# Changes to a minibinder against a bacterial tRNA-binding protein

The target is a bacterial tRNA-binding protein.

Target sequence: MRVGTVLSADRNPIARKPAFVLKIDLGPSLGVRTSSAQLVARHDVADLVGRQVICVVNFPAKHVAGVRSEVLVLAATPSETEAVVIRPDQVVPNGVRIA

Starting minibinder: QNASVSVSGRRVRMRFKGRNQEFEFKNPAGAAFAATVARQFIDYYGDPDDDEEMSEEEIERPLRAFQELMQEIQRIFQ

Predicted starting complex, target first:
């Protein structure tokens, strides 16, 4: 698991479940990665851009609603339709390992 | 329904695409965190908006990667 910073967040208009397409800076080794993430219920673009998040980076990429999703953004799920991103308590360099 | 996650104390069991995996953690907090990650894994690879169904080999690679992630979580929650 690695820390990244959200560079951009855009709604995916063709996804049936509301989702953002995120571009995430995961540091010099991993670079910028794309995630399709169902964060719309609890987050908006202004809230996500510039925020650090925790990403699973070892899962095979997949295609969803026309987007190649490369990483999974970890979230707390207070309900079946809500997801809240997890982040470090302090700012750390992008690409840092969680363990 | 071909996907589920269950938690019993320090154990997490995941069923996904007809495959079963079970993990034991040193404490209930580690198991609870791992179960949350397991539910996100199922949602990620079981998304109805996925453009194509996964072949048997395609399922094995995500499952292998998931097992490695569970081992990482086990180390975090020692």
């Amino acid at each position: 698991m690695r820390v990244g910073t959200v560079l951009s967040a855009d709604r995916n208009p063709i996804a049936r479940k509301p989702a953002f397409v995120l571009k995430i800076d995961l540091g010099p080794s991993l670079g910028v990665r794309t995630s399709s993430a169902q964060l719309v219920a609890r987050h908006d673009v202004a809230d996500l851009v510039g925020r650090q998040v925790i990403c699973v980076v070892n899962f095979p990429a997949k295609h969803v609603a026309g987007v190649r999703s490369e990483v999974l953004v970890l979230a707390a799920t207070p309900s079946e339709t809500e997801a809240v991103v997890i982040r470090p308590d302090q700012v750390v360099p992008n690409g840092v390992r969680i363990a | 329904q071909n996907a589920s996650v269950s938690v019993s104390g320090r154990r997490v069991r995941m069923r996904f695409k007809g495959r079963n995996q079970e993990f034991e953690f040193k404490n209930p907090a580690g198991a609870a965190f791992a179960a949350t990650v397991a539910r996100q894994f199922i949602d990620y690879y079981g998304d109805p908006d996925d453009d194509e169904e996964m072949s048997e080999e395609e399922i094995e690679r995500p499952l292998r990667a998931f097992q490695e992630l569970m081992q990482e979580i086990q180390r975090i929650f020692q």

All structures and binding effects described here were computed, and none was measured.

## 1. D49->I and D51->Y

Introducing D49->I and D51->Y was predicted to lower binding. These binder loop aspartates had hydrogen-bonded to the target backbone, D49 at R16, K17 and A65, and D51 at H63, A65 and G66. I49 only grazed R16, and Y51 found no lasting partner. Small polar side chains probably suited this exposed backbone better.

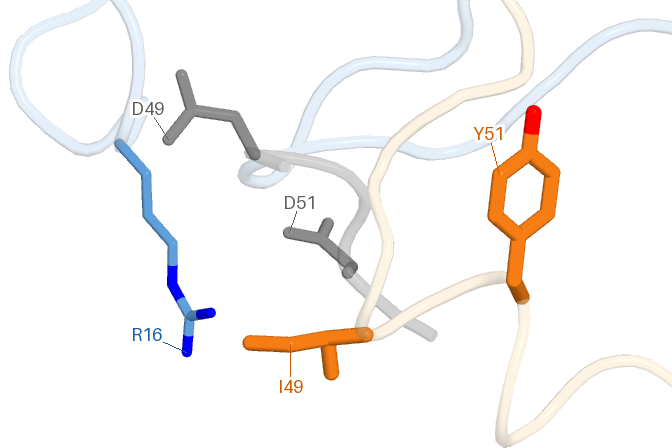
D49->I and D51->Y near target R16, with the old binder laid onto the new pose, old side chains gray, new ones orange and target residues blue. Each close-up shows one of several predicted models, with close polar atoms joined by dashes; the description keeps to bonds found in a majority of the models.

## 2. D51->E and A65->K

Together, D51->E and A65->K pushed predicted binding downward. In binder helix 2, K65 kept the alanine's contacts with target N58 and F59 and added P60. E51, however, lost its hold on target H63 through G66. That was the likelier cause, suggesting that a negative charge alone was not enough there.

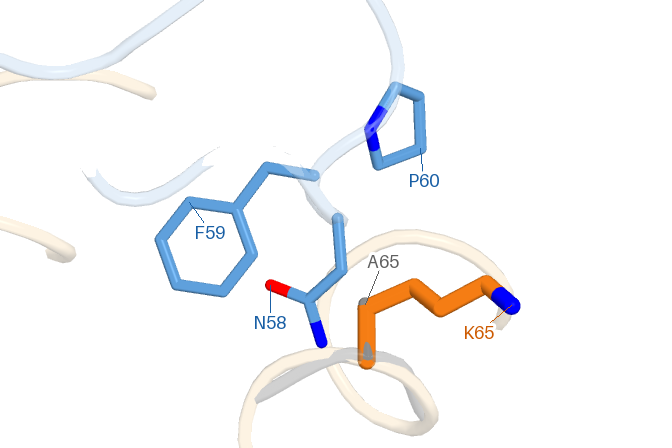
A65->K beside target N58, F59 and P60.

## 3. D47->R

The D47->R change compromised computed affinity. The loop aspartate had hydrogen-bonded to target Q38, whereas the arginine put a positive charge near target K62. Repulsion may have unsettled the loop, since binder P48 and D49 also lost contact with target K17 and A15, respectively.

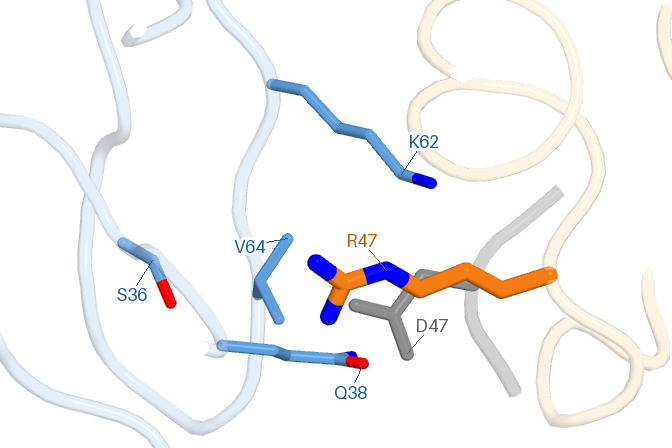
D47->R among target S36, Q38, K62 and V64.

## 4. Y45->Q and D47->E

The mutant with Y45->Q and D47->E was predicted to grip the target less tightly. In binder helix 1, Y45 had rested against target F59 and K62 and hydrogen-bonded to the P60 backbone. Q45 offered only a bond from its own backbone to K62, and E47 let go of target Q38. Either loss could have been responsible.

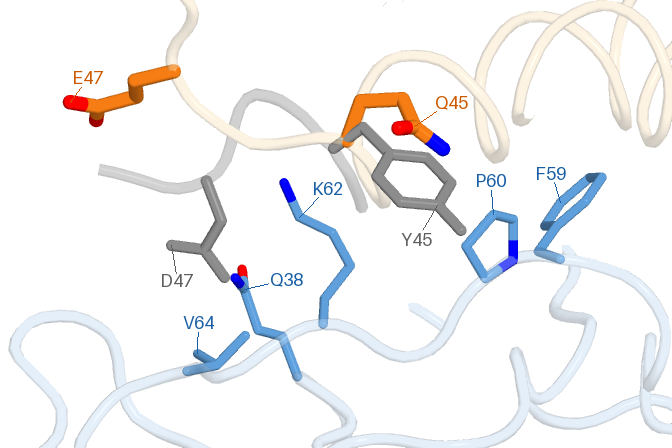
Y45->Q and D47->E near target Q38, F59, P60 and K62.

## 5. E72->D

Introducing E72->D lowered predicted binding. The shorter acid in helix 2 traded a hydrogen bond to the target M1 backbone for a salt bridge with target R97. Binder R75 also ended up near R97, and those like charges may have offset the gain.

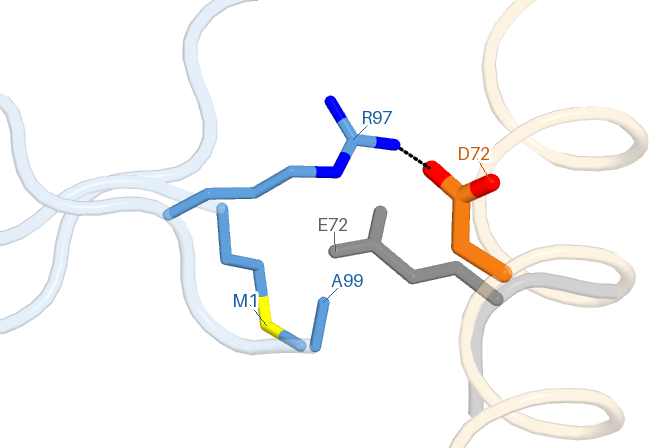
E72->D near target M1, R97 and A99.

## 6. Y44->M and E68->V

Y44->M with E68->V sent modelled binding downward. In helix 1, Y44 had nestled among target K62, S69 and L72, hydrogen-bonding to S69. Methionine kept the L72 contact and the backbone bond to K62 but lost S69. Binder position 68 only brushed target N58 in either form, so I suspect the missing ring and hydroxyl mattered more.

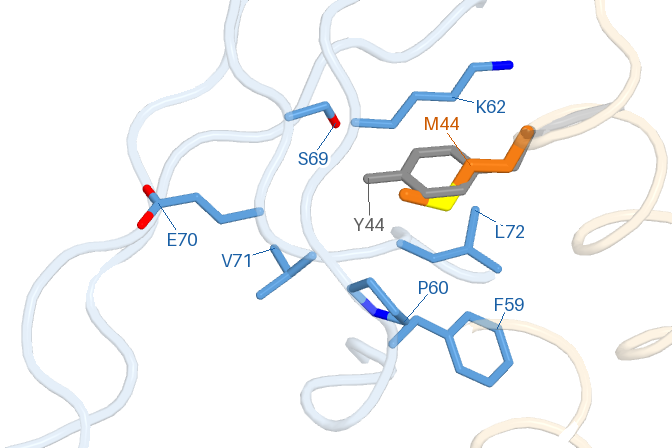
Y44->M beside target K62, S69, V71 and L72.

## 7. Q40->N

The Q40->N change boosted predicted affinity, making this the best design so far. In helix 1, glutamine had hydrogen-bonded to the target backbone at V73 and A75. Asparagine kept the A75 bond and lay against L72 and L74. Binder F33 now reached target L74, Y44 reached V71, and D47 formed a salt bridge with K62. The shorter amide may have let the helix seat more snugly, outweighing losses that included binder E72's bond to target M1.

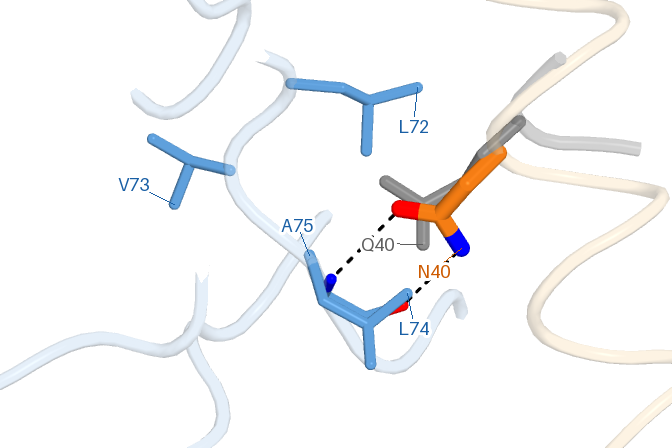
Q40->N against target L72, V73, L74 and A75.

## 8. D43->R and D50->L

The mutant adding D43->R and D50->L was computed to grip more tightly and became the best design so far. In helix 1, D43 had only skimmed target T77, but arginine was long enough to rest against it and donate hydrogen bonds to the Q38 and E80 backbone. In the loop, L50 stayed against target K62 without the former salt bridge. The arginine's bonds were a plausible source of the gain, though neither change was tried alone.

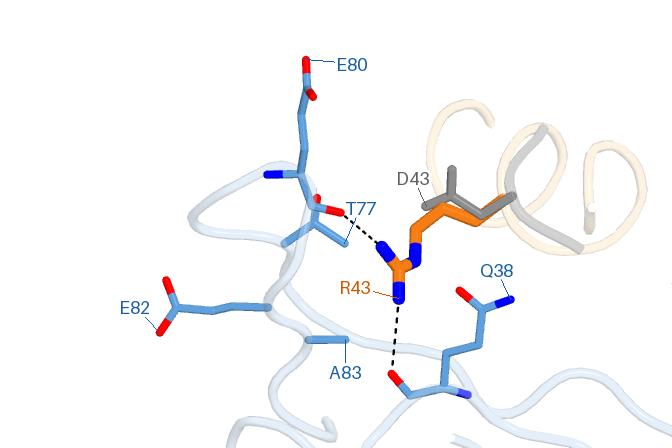
D43->R near target Q38, T77 and E80.

## 9. L69->W

Introducing L69->W was predicted to lower binding sharply. The helix 2 leucine had sat in a hydrophobic patch formed by target M1, V56 and F59. Tryptophan touched these too, reached A99 and hydrogen-bonded to N58, but binder A65 lost its backbone bond to N58. Despite its wider reach, the ring was probably too bulky.

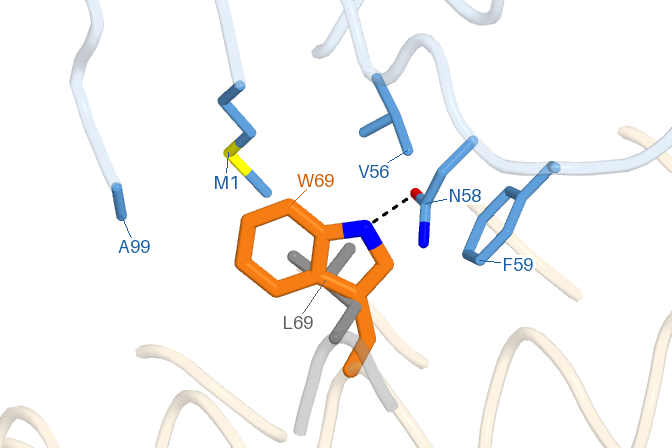
L69->W among target M1, V56, N58, F59 and A99.

## 10. E52->H and P62->Q

E52->H and P62->Q pushed predicted binding upward, and both were kept in the best design so far. In the loop, where E52 had lacked a partner, H52 just brushed target H63. In helix 2, Q62 lay against target P60 as the proline had. Binder Y45 regained a contact with target K62 that it had lost in mutant 8. These small shifts hardly explained the gain, though removing a proline may have steadied the helix.

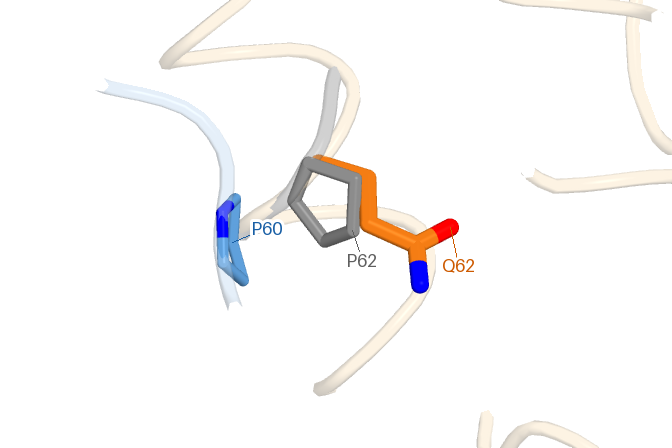
P62->Q beside target P60.

## 11. V7->L and S55->T

The V7->L and S55->T changes left predicted affinity about the same and were not kept. Neither binder position, one in strand 1 and the other in a loop, engaged the target before or after.

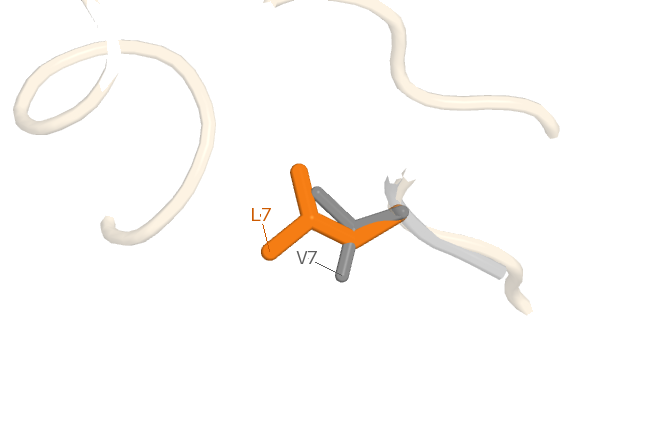
V7->L, with no target residue close enough to draw.

## 12. N40->Y

The N40->Y form was predicted to grip far less tightly. Tyrosine lay against target L72, L74, A75 and T77 but gave up the hydrogen bond to the A75 backbone that both amides had made. Binder R43 shifted from target Q38 toward S79 and E82, Y44 lost its bond to the S69 backbone, and F33 left M1. The large ring seemed to disturb the seating of helix 1.

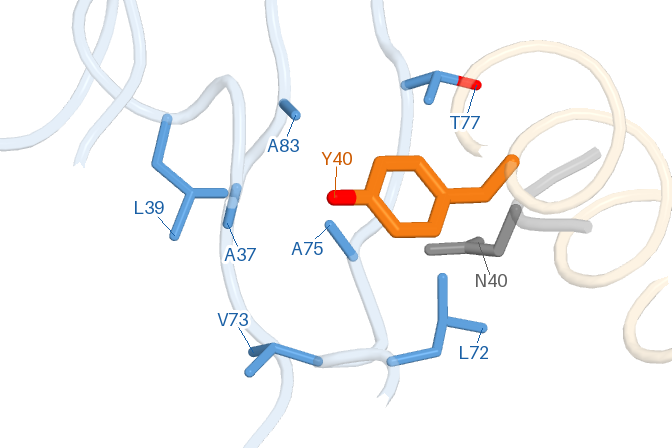
N40->Y near target L72, V73, A75 and T77.

## 13. A34->G

Introducing A34->G left computed binding essentially intact, and the alanine was retained. This helix 1 position made no lasting contact with the target in either form.

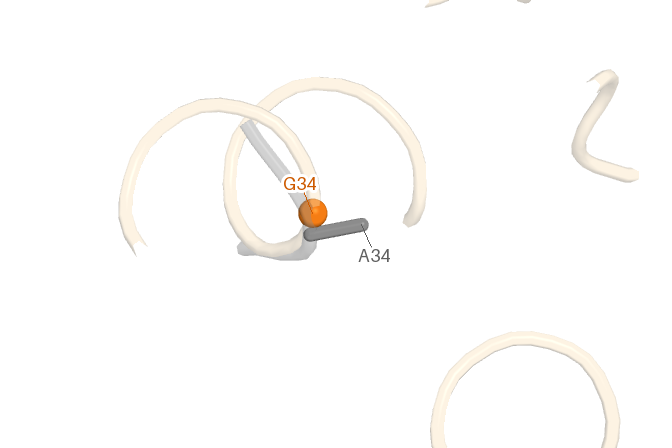
A34->G, with no target residue close enough to draw.

## 14. P48->E and L69->M

P48->E with L69->M moved predicted binding little either way, and neither was carried forward. In the loop, E48 preserved the proline's backbone bond to target R16 and its contact with K17. M69 kept target M1 and F59 but lost V56, while binder F66 left F59 and E72 reached target A99. Flexible methionine apparently fitted where tryptophan had not.

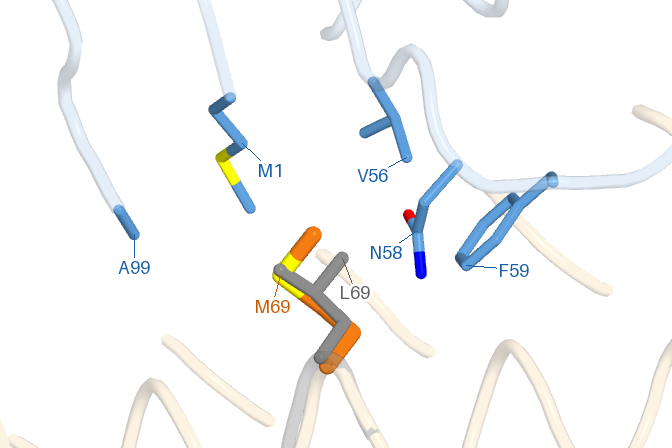
L69->M near target M1, V56 and F59.

## 15. Q71->R

The Q71->R change had no clear effect on modelled affinity and was dropped. Neither side chain at this helix 2 position engaged the target, so the new charge had no partner there.

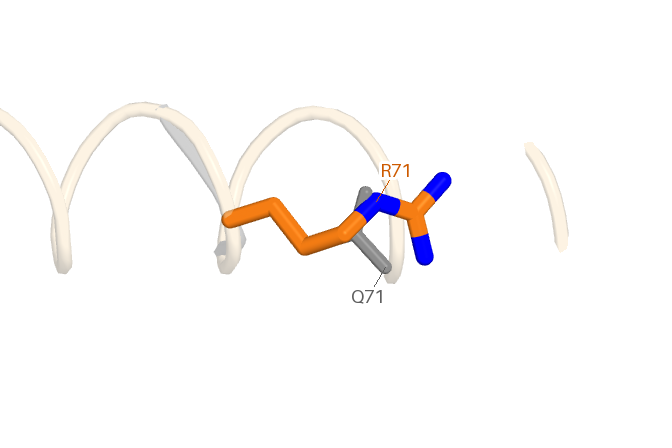
Q71->R, with no target residue close enough to draw.

## 16. V37->I and I73->M

The mutant with V37->I and I73->M was predicted to grip about as tightly and was not adopted. In helix 1, I37 made firmer contact with target M1 than valine had. In helix 2, M73 lost the isoleucine's glancing touch on M1, and L69 left it too, so gains and losses may have cancelled.

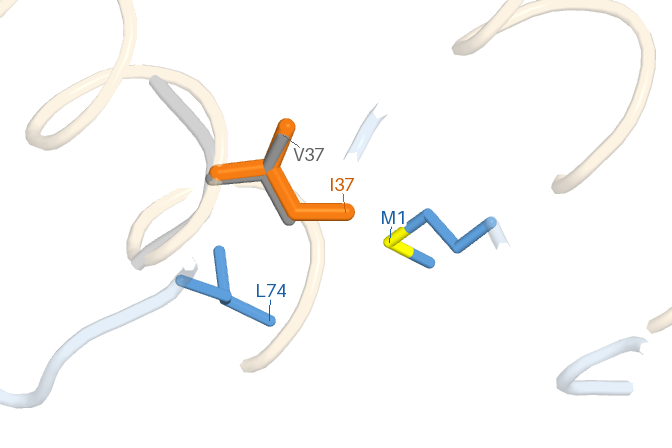
V37->I near target M1 and L74.

## What this target wants from a binder

The best design overall was mutant 10, carrying Q40->N, D43->R, D50->L, E52->H and P62->Q. It had a confidently modelled interface and was predicted to bind far better than the starting design.

Final sequence: QNASVSVSGRRVRMRFKGRNQEFEFKNPAGAAFAATVARNFIRYYGDPDLDHEMSEEEIERQLRAFQELMQEIQRIFQ

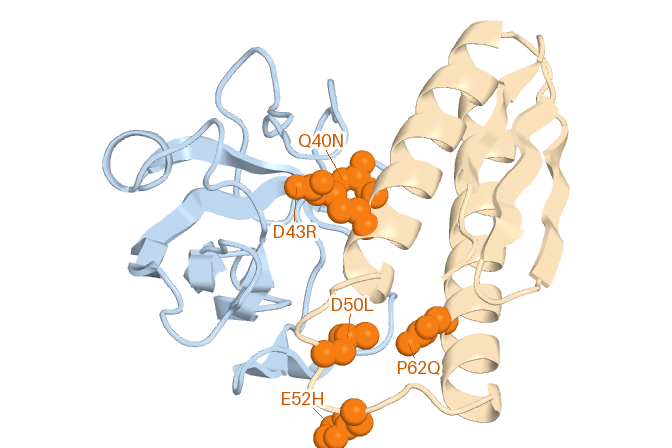
The final complex, with the target pale blue, the binder pale orange and side chains that differ from the start as orange spheres.

In binder helix 1, the predictions favor a short amide at 40 to bond with the target A75 backbone. They also support, from paired changes only, arginine at 43 reaching the target Q38 and E80 backbone, and tyrosines at 44 and 45 around target K62, where they combine aromatic packing with hydrogen bonds.

In the binder loop, they favor aspartate at 47 beside target Q38 and K62. Aspartates at 49 and 51 also look worth keeping for their bonds to the target backbone around R16 and A65, though neither was changed alone.

Over the target's hydrophobic M1, V56 and F59, they favor a medium-sized nonpolar residue at binder 69, leucine or perhaps methionine. Binder F41 and F66, never varied, help cover F59, and F33 covers M1 and L74.

The predictions argue against large rings at binder 40 and 69, a positive charge at 47, and shortening E72. Extra contacts did not rescue an oversized side chain, and changes confined to positions away from the target made little difference.